# Mutations in an antibody Fv modelled against a DUF4440 domain-containing protein

The target is a DUF4440 domain-containing protein from Trichococcus ilyis.

Target sequence: MILQVYRKYHEYMVEKNTLALSVLLDDAFELVHMTGYAQTKNEWLDQIDAEAMRYYSSAEKDVTVSGRNDTATITGRNLVDARINGYRNTWRLQLEMEFLKRNGIWTIIYATASAY

Starting Fv, numbered sequentially along each chain: VH: QVQLQESGPGLVKPSETLSLTCTVSGGFINRPSFYWGWIRQPPGKGLEWIGSIDSSGSTYYNPSLKSRVTISVDTSKNQFSLKMNSMTAADTAVYYCAREIRITEIGNPEIYSFAVQYWGQGTLVTVSS VL: QSALTQPPSVSGAPGQRVAISCTGSSALNLEGSLVHWYQQLPRTAPKLLIYGNSQRPSGVPDRFSGSQSGTSASLVITGLQPEDEADYFCQSYDKSLGALVFGTGTKVTVL

Structure prediction before any mutation:
Amino acid sequence: MILQVYRKYHEYMVEKNTLALSVLLDDAFELVHMTGYAQTKNEWLDQIDAEAMRYYSSAEKDVTVSGRNDTATITGRNLVDARINGYRNTWRLQLEMEFLKRNGIWTIIYATASAY
Amino acid sequence: QVQLQESGPGLVKPSETLSLTCTVSGGFINRPSFYWGWIRQPPGKGLEWIGSIDSSGSTYYNPSLKSRVTISVDTSKNQFSLKMNSMTAADTAVYYCAREIRITEIGNPEIYSFAVQYWGQGTLVTVSS
Amino acid sequence: QSALTQPPSVSGAPGQRVAISCTGSSALNLEGSLVHWYQQLPRTAPKLLIYGNSQRPSGVPDRFSGSQSGTSASLVITGLQPEDEADYFCQSYDKSLGALVFGTGTKVTVL
């Protein structure tokens, strides 16, 4: 269940499908980038729409799932080809994602990015 | 979307204790990436960092103020607080609560700093008899 | 007294370029740290303008740029506009004290 949400997150991010991506994300979602800067949900989605953050591909390498009842965490490692503020690179990206289930639906509430 | 709002008295008598609370909305206070701080600005003057608290409860204080400052967090209310003892006229300032983040250089973790990402609107505290 | 020194004021006409320096001292080692900048409009709270020497948060126009070299940092505003009239503060982290340190502040006046 949450593994599918993780995979759709990457799929929609690459497709620039910010409407579908928005459904996966809690309204208070924040993404902490490798620099430590924390983007809000709307800030990140707007950057995708504007192509200030353009994701070309994301290849899954390793995924670990843990959790209980209504909370869960995914630690995922992907190779992400992206152009960030004009600089294109392939990033060895580790995401630690937190999930919360409310009314039977899993949403992503927080993500922290690091290099692996 | 994260918003910080200070609350507390605007007037404190000399030698008394200032007690301020910051309410965080639009986000979760108990996150390992975030530090919750207090910064003050005397009218028409510069900014002075007072101290911060992290998600583990560890506190960090400006050495010049450390002896009279206590910062605490109440995760159940999504709030953090400042107590500052022995107030004097020199402590008259606008007090801001803040969310701080640790900023690093990718590929060189020894190059790091802390930035203030979000500020409250500020509350004026006047120390007067 | 702040270990980060800024000029008290700078001014420019609309469309011009202004630069604000932020200079460390022997008390604060900017080498091995990152400098951040804040804009404070009149009677408002400061707002993060530049982080990590040169990075802009979303919503900050690209006419604001930052740089750092050695013991000095600089904020440059190009295409100066009336709404840029504000106080600007640099800030860094003193690792030896474990403290955030703000610069002395610079008032930018648009003529």
């Amino acid at each position: 269940m949450i593994l599918q949400v993780y995979r759709k997150y990457h799929e929609y991010m690459v497709e620039k499908n910010t409407l579908a991506l928005s459904v996966l994300l809690d309204d208070a979602f924040e993404l902490v980038h490798m620099t430590g800067y924390a983007q809000t949900k709307n800030e990140w989605l707007d950057q995708i729409d504007a192509e200030a953050m353009r994701y070309y591909s994301s290849a899954e390498k390793d995924v670990t799932v843990s959790g209980r009842n209504d909370t869960a965490t995914i630690t995922g490692r992907n190779l992400v080809d992206a152009r960030i503020n004009g600089y294109r690179n392939t990033w060895r990206l580790q995401l630690e994602m937190e999930f919360l289930k409310r009314n039977g639906i899993w949403t992503i509430i927080y993500a922290t990015a690091s290099a692996y | 979307q994260v918003q910080l709002q200070e609350s507390g008295p605007g007037l404190v008598k000399p030698s008394e204790t200032l007690s301020l609370t910051c309410t965080v909305s639009g986000g979760f206070i108990n996150r390992p990436s975030f530090y919750w701080g207090w910064i003050r600005q005397p009218p028409g003057k510069g900014l002075e960092w007072i101290g911060s608290i992290d998600s583990s409860g560890s506190t960090y204080y400006n050495p010049s103020l450390k002896s009279r400052v206590t910062i605490s967090v109440d995760t159940s209310k999504n709030q953090f607080s400042l107590k500052m003892n022995s107030m004097t006229a020199a402590d008259t300032a606008v007090y801001y609560c803040a969310r701080e983040i640790r900023i690093t250089e990718i590929g060189n973790p020894e190059i790091y700093s802390f930035a203030v990402q979000y500020w409250g609107q500020g509350t004026l505290v006047t120390v007067s008899s | 007294q702040s270990a980060l020194t800024q000029p008290p004021s700078v001014s420019g006409a609309p469309g011009q370029r202004v630069a604000i320096s932020c200079t460390g001292s022997s008390a604060l080692n900017l080498e091995g740290s990152l400098v951040h900048w804040y804009q404070q409009l009149p009677r408002t709270a400061p707002k993060l303008l530049i982080y990590g020497n040169s990075q802009r948060p979303s919503g900050v126009p690209d006419r604001f740029s930052g740089s750092q070299s050695g013991t000095s940092a600089s904020l440059v505003i190009t295409g100066l506009q009336p709404e840029d009239e504000a106080d600007y503060f640099c800030q860094s982290y003193d690792k030896s004290l474990g403290a955030l340190v703000f610069g002395t502040g610079t008032k930018v006046t648009v003529l």

All structures and binding effects described here are computed, and only experiment could confirm them.

## Heavy F28H and F34I

Both mutations fall in CDR-H1. Heavy Phe28 only grazes target Ala28, whereas heavy Phe34 packs against target Val32, Ala38 and Tyr110. Under F28H and F34I, the interface is predicted to become weaker, so the starting sequence remains the working design.

His28 makes no stable contact, and Ile34 loses Val32 and only brushes the other two residues. Heavy Pro32 gains packing and a backbone hydrogen bond with target Tyr110, while light Pro57 loses its packing on target Tyr37. Isoleucine may fill the space less well than a phenyl ring, but either mutation could be responsible.

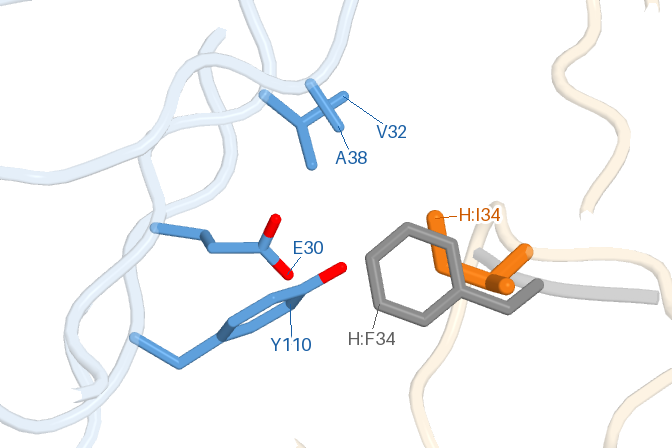
Heavy F34I, with the old side chain in gray, the new one in orange, and target Glu30, Val32, Ala38 and Tyr110 in blue. Throughout, dashed lines are the polar contacts of just the one model drawn; some don't hold up in repeat predictions, and the text doesn't count them.

## Heavy R102H

Heavy Arg102, in CDR-H3, makes only glancing contact with target Thr35 and Gly36. The prediction for R102H is that binding is down, and the mutation is dropped.

Histidine grazes the same residues, so direct contacts do not explain the loss. Arginine may support the loop's conformation, or its positive charge may act at a distance.

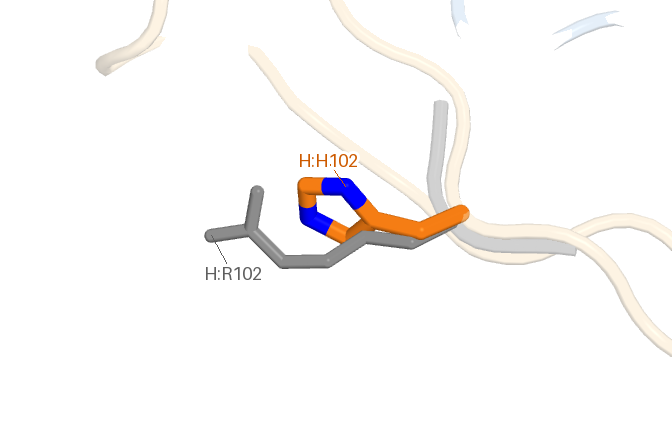
Heavy R102H, with no target residue near enough to be drawn.

## Heavy S33A

Heavy Ser33, in CDR-H1, rests against target Val32 and hydrogen-bonds to target Tyr110. Grafting S33A onto the working design leaves its modelled grip on the target about the same, and serine is retained.

Alanine keeps the Val32 packing but loses the hydrogen bond. That bond apparently contributes little, perhaps because water offers the same groups comparable partners in the unbound proteins.

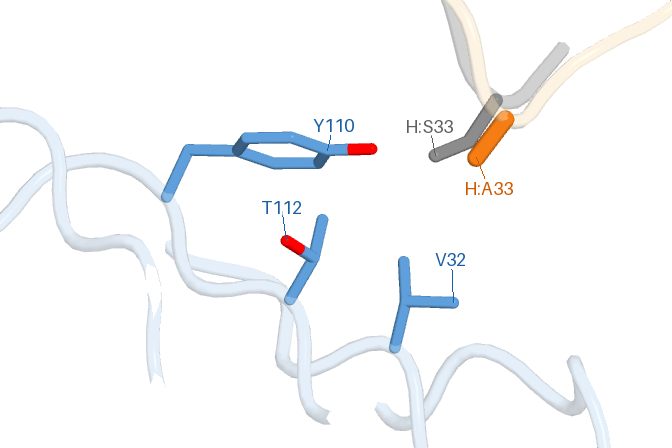
Heavy S33A beside target Val32, Tyr110 and Thr112.

## Heavy R99I and light S58T

Heavy Arg99, in CDR-H3, forms a salt bridge with target Glu30. Light Ser58, in CDR-L2, packs against target Glu43 and hydrogen-bonds to it through the serine backbone. Together, R99I and S58T greatly weaken predicted binding, and neither is kept.

The variant cannot be placed reliably on the target, so its contacts are unknown. Isoleucine cannot form the salt bridge, and threonine's extra methyl group might crowd the helix bearing Glu43. This design does not separate those effects.

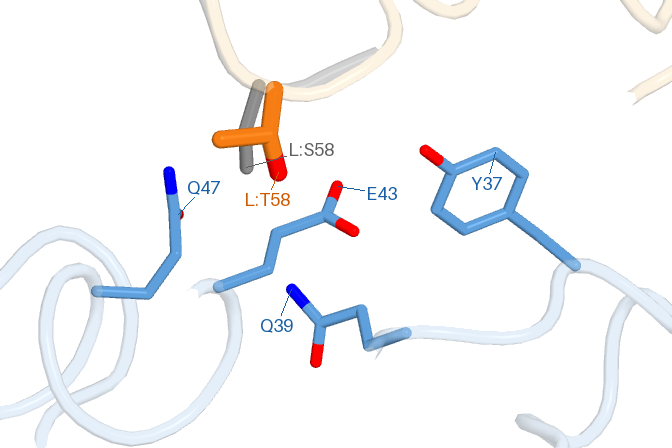
Light S58T, overlaid on the earlier design's pose, with target Tyr37, Gln39, Glu43 and Gln47.

## Heavy R31M and I101T

Heavy Arg31, in CDR-H1, forms a salt bridge with target Glu98 and lies against target Tyr110. Heavy Ile101, in CDR-H3, packs on target Tyr37. With R31M and I101T, predicted affinity probably stays level with the working design, which is left as it is.

Met31 packs on both Glu98 and Tyr110 without the charge pairing, and Thr101 trades its packing for a hydrogen bond to the backbone of target Gly36. Nearby, heavy Phe28 gains contact with target Ile109, while heavy Pro32 packs on Tyr110 and the heavy Ser33 backbone hydrogen-bonds to it. These gains may offset the losses, making the Glu98 salt bridge dispensable in this combination.

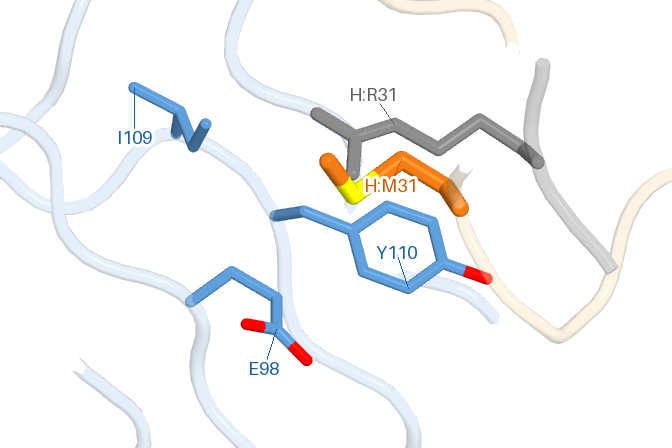
Heavy R31M beside target Glu98, Ile109 and Tyr110.

## Light S58N

Light Ser58, with its packing and backbone hydrogen bond to target Glu43, is here mutated alone. Under S58N, the computed interface becomes weaker, and serine stays.

Asparagine still packs on Glu43, but the hydrogen bond disappears. A side-chain change can break a backbone bond indirectly, and the larger amide plausibly nudges the loop out of position.

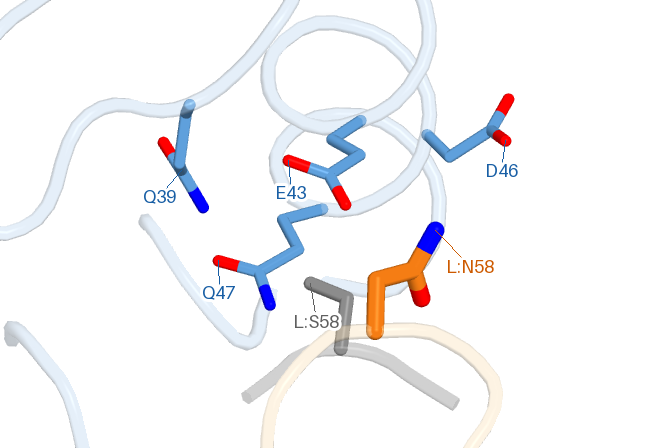
Light S58N among target Gln39, Glu43, Asp46 and Gln47.

## Light S58D

Aspartate now replaces the same light-chain serine facing target Glu43. The call for S58D is that predicted binding is sharply down, and it is not carried forward.

No dependable binding pose emerges. Aspartate is about the size of asparagine but negatively charged, so repulsion from Glu43, added to the extra bulk, is a likely reason for its greater cost.

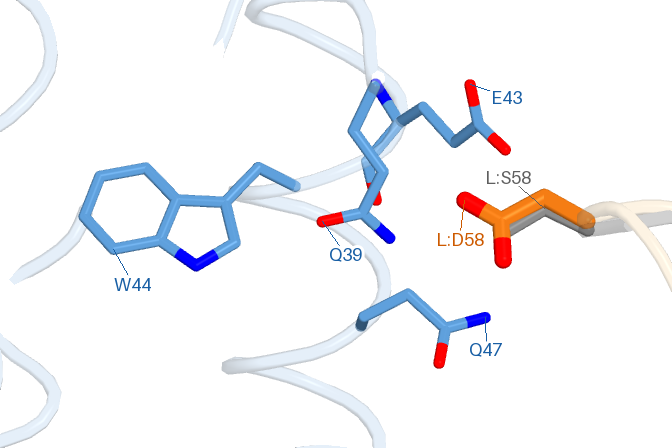
Light S58D, overlaid on the earlier design's pose, with target Gln39, Glu43, Trp44 and Gln47.

## Heavy S33D and I103T

Heavy Ser33 contacts target Val32 and Tyr110, and heavy Ile103, in CDR-H3, lies against target Gly36. Introducing S33D and I103T is expected to loosen the working design's grip severely, and both are discarded.

The model gives no trustworthy arrangement of the complex. Aspartate would put a charge against nonpolar Val32, while threonine would offer Gly36 less hydrophobic surface. Either could be costly, and their shares are unresolved.

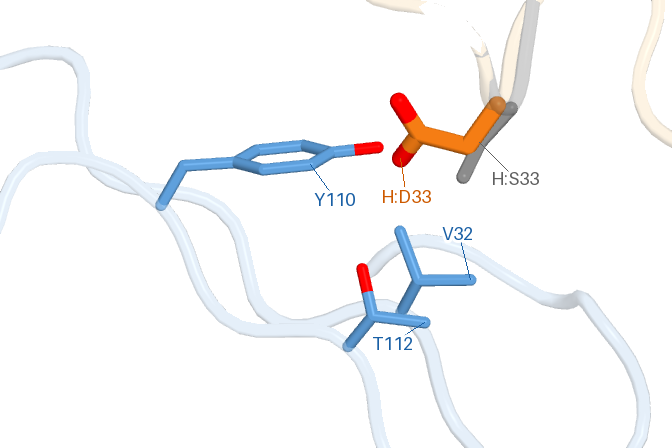
Heavy S33D, overlaid on the earlier design's pose, with target Val32, Tyr110 and Thr112.

## Heavy S33N and R102P

This design alters heavy Ser33, the partner of target Val32 and Tyr110, along with heavy Arg102, which skims target Thr35 and Gly36. S33N with R102P weakens predicted binding, so the working design stands.

Asn33 preserves both the packing and the hydrogen bond, and Pro102 is as peripheral as arginine was. The contacts therefore offer no explanation. The earlier R102H result casts suspicion on position 102, although asparagine cannot be cleared.

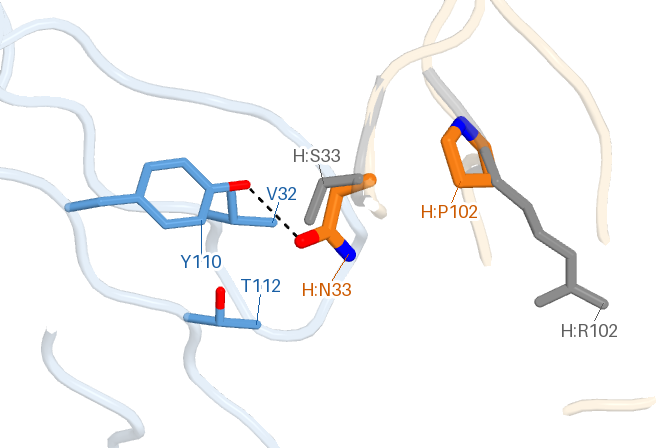
Heavy S33N and R102P, with target Val32, Tyr110 and Thr112.

## Heavy R102G

Glycine removes the side chain of heavy Arg102, which has only marginal contact with target Thr35 and Gly36. The R102G variant's computed affinity probably sinks below that of the working design, and arginine is retained.

The faint contacts are again unchanged. Histidine, proline and glycine differ widely in shape and flexibility, yet all appear in designs that fare worse. They share the loss of a long cationic side chain, which may brace CDR-H3 or complement the target's acidic residues from afar.

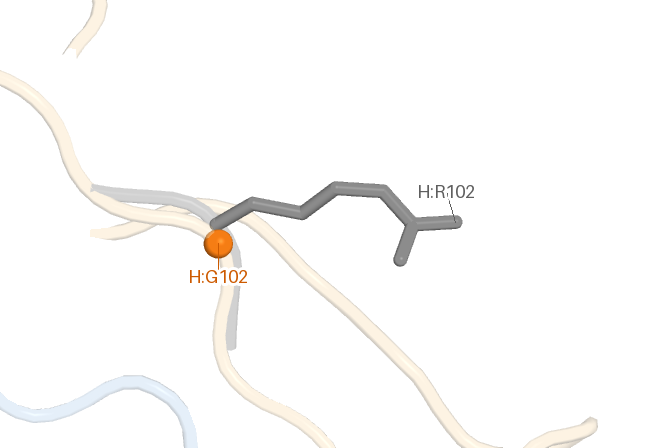
Heavy R102G, with no target residue close enough to appear.

## Heavy Q117T

Heavy Gln117, near the end of CDR-H3, packs on target Tyr37 and hydrogen-bonds to the backbone of target Ala38. Under Q117T, the interface is predicted to become much weaker, and the mutation is rejected.

Thr117 has no persistent contact with the target. Heavy Ile103 also loses target Gly36, and light Pro57 loses Tyr37. Threonine is polar but probably too short to reach the Ala38 backbone, and the wider losses suggest that glutamine helps seat its neighbours on this strand.

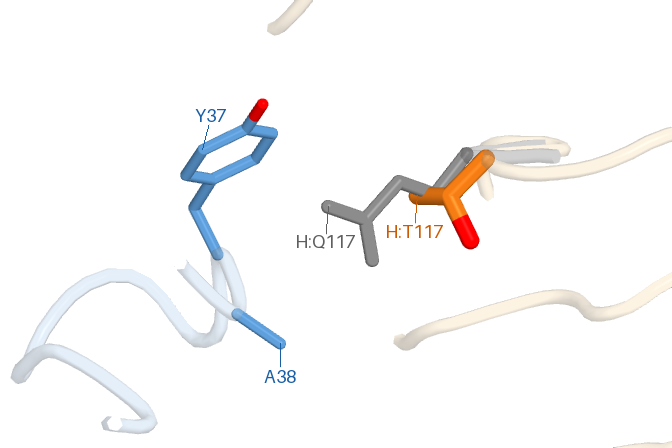
Heavy Q117T beside target Tyr37 and Ala38.

## Heavy I106L and G107I

In CDR-H3, heavy Ile106 packs on target Met34 and Thr35, while heavy Gly107 has no regular partner. For I106L with G107I, predicted binding is up, and this variant becomes the working design.

Leu106 keeps both contacts and adds target Ile84 and Trp91. Ile107 packs on target Tyr87 and Trp91. The loop thus covers an aromatic patch it previously left unused, and burying that nonpolar surface is the likely benefit. Both residues gain contacts, so neither can take sole credit.

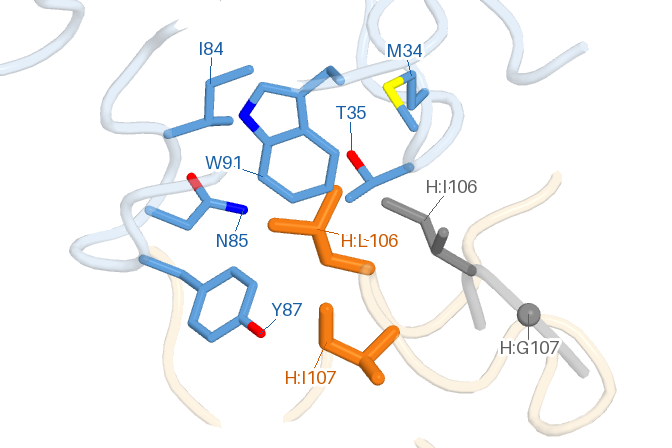
Heavy I106L and G107I with target Met34, Thr35, Ile84, Asn85, Tyr87 and Trp91.

## Heavy I101L

Heavy Ile101 packs against target Tyr37. Grafting I101L onto the working design improves its predicted grip, and the mutation is carried forward alongside I106L and G107I.

Leucine retains Tyr37 and also reaches target Ala38. It is an isomer of isoleucine that branches one carbon farther from the backbone, so the gain probably comes from a better-fitting shape.

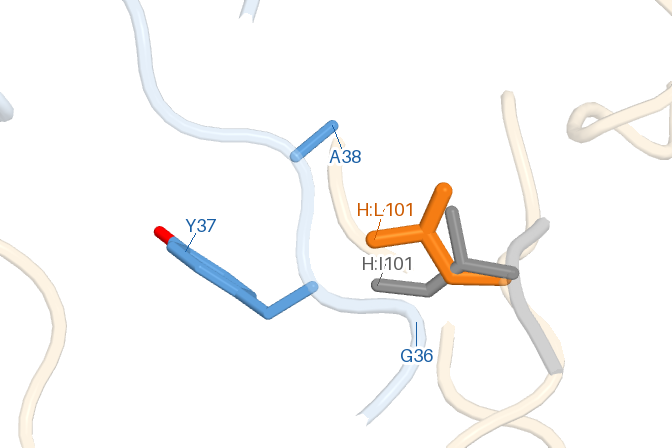
Heavy I101L against target Gly36, Tyr37 and Ala38.

## Heavy F34L and light P57G

Heavy Phe34 packs on target Val32, Ala38 and Tyr110. Light Pro57, in CDR-L2, now only brushes target Tyr37 and Glu43. F34L with P57G has essentially no effect on predicted binding, and neither is adopted.

Leu34 just grazes Ala38 and Tyr110, and Gly57 grazes Tyr37. Heavy Ser33 loses its hydrogen bond to Tyr110, but heavy Pro32 gains packing and a backbone hydrogen bond there. The similar rearrangement with F28H and F34I accompanied a loss, so reduced packing at position 34 does not by itself settle the outcome.

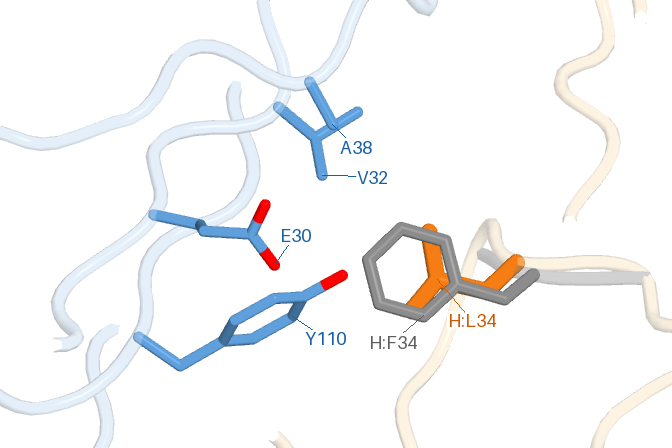
Heavy F34L with target Glu30, Val32, Ala38 and Tyr110.

## Light P57K

Lysine replaces light Pro57, which lies at the fringe of target Tyr37 and Glu43. The P57K variant's modelled affinity probably stays level with the working design, and proline remains.

Lys57 brushes Tyr37 and forms no salt bridge with Glu43, while heavy Gln117 regains packing on Tyr37. Together with the glycine variant, this suggests a tolerant position where a nearby opposite charge brings no automatic reward.

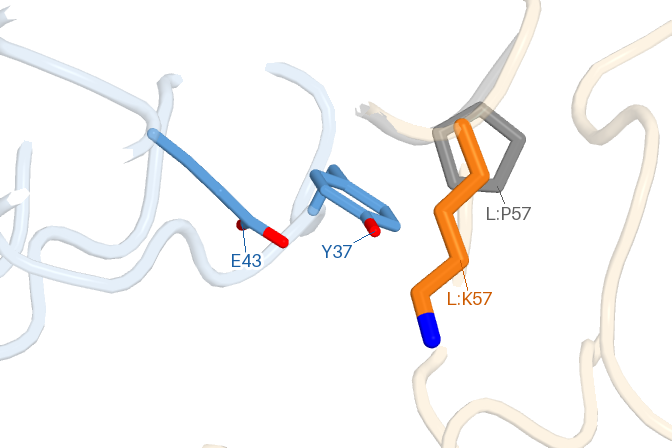
Light P57K near target Tyr37 and Glu43.

## Heavy L101I and L106Y

Heavy Leu101 packs on target Tyr37 and Ala38, and heavy Leu106 now packs on target Thr35 and Trp91. Under L101I and L106Y, the computed interface becomes far weaker, so both leucines stay.

Ile101 gives up Ala38, reversing the earlier gain, while Tyr106 keeps the same partners as leucine. The loss exceeds what that reversal would be expected to cost, which implicates tyrosine too. Its bulky, rigid ring may fit poorly, although the contacts do not reveal this.

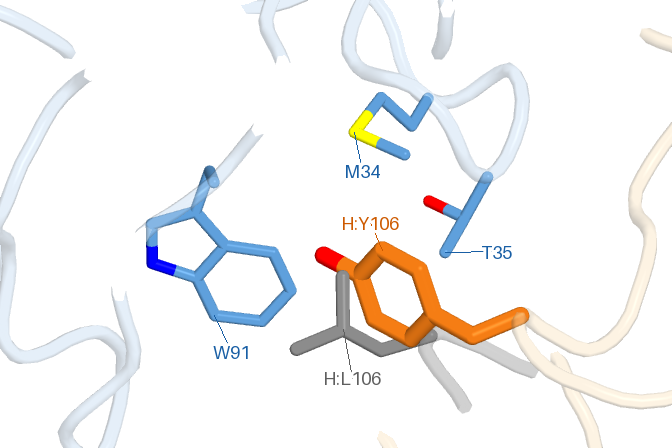
Heavy L106Y with target Met34, Thr35 and Trp91.

## Heavy G26E and R99G

Heavy Gly26, in CDR-H1, only skirts target Ala28, whereas heavy Arg99 pairs with target Glu30. The prediction for G26E with R99G is that binding is steeply down, and both are set aside.

The variant has no reliably modelled pose. Both designs lacking Arg99 behave this way, pointing to the Glu30 salt bridge as an anchor. Each carries a second mutation, however, and G26E could itself distort its loop or add unfavourable charge.

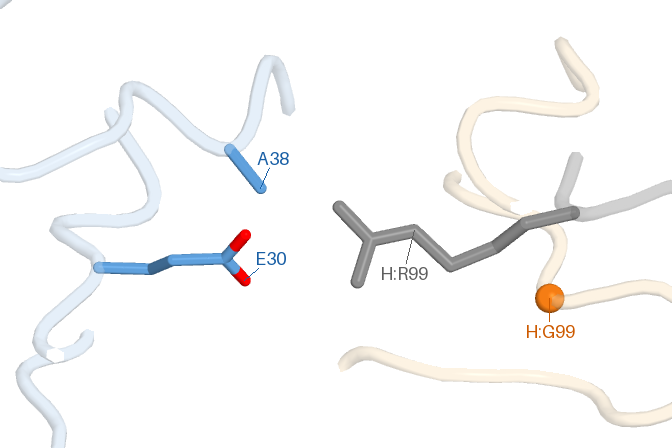
Heavy R99G with target Glu30 and Ala38.

## The final design

The best design carries heavy I101L, I106L and G107I, all in CDR-H3. It is predicted to bind far better than the starting Fv, with a confidently modelled interface.

Final sequence: VH: QVQLQESGPGLVKPSETLSLTCTVSGGFINRPSFYWGWIRQPPGKGLEWIGSIDSSGSTYYNPSLKSRVTISVDTSKNQFSLKMNSMTAADTAVYYCARELRITELINPEIYSFAVQYWGQGTLVTVSS VL: QSALTQPPSVSGAPGQRVAISCTGSSALNLEGSLVHWYQQLPRTAPKLLIYGNSQRPSGVPDRFSGSQSGTSASLVITGLQPEDEADYFCQSYDKSLGALVFGTGTKVTVL

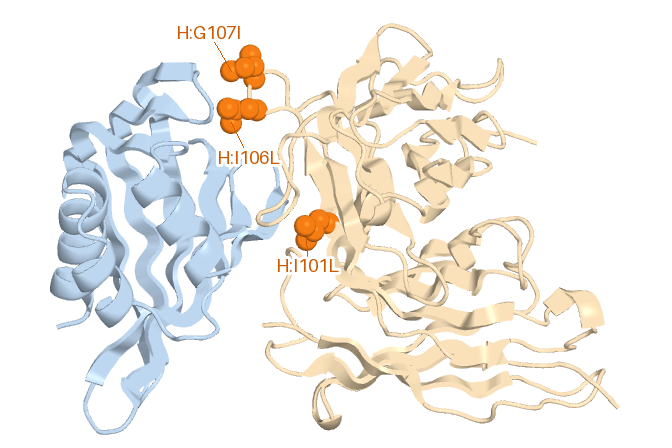
The whole final complex, with the target in pale blue, the binder in pale orange and side chains differing from the start as orange spheres.

## What this target asks of a binder

The predictions favor well-fitted aliphatic side chains in CDR-H3: heavy Leu101 on target Tyr37 and Ala38, heavy Leu106 on target Thr35 and Trp91, and heavy Ile107 on target Tyr87. Heavy Ile103 and light Tyr51 add packing around target Tyr37. Hydrogen bonds from the heavy Thr104 backbone to that of target Thr35, and from light Gln55 to target Asn85, are also present, though neither position was varied.

Around this packing, the predictions favor the reach of heavy Gln117 to the target Ala38 backbone, a small, uncharged serine at light 58 against target Glu43, and probably heavy Arg99 opposite target Glu30. Heavy Arg102 is also preferred despite its scant contact. The CDR-H1 contacts of heavy 31, 33 and 34 around target Tyr110 appear more adaptable, as does light 57.

The predictions most clearly disfavor negative charge at light 58 and a shortened side chain at heavy 117. With less certainty, because the mutations came in pairs, they also argue against tyrosine at heavy 106 and against combining aspartate at heavy 33 with threonine at heavy 103.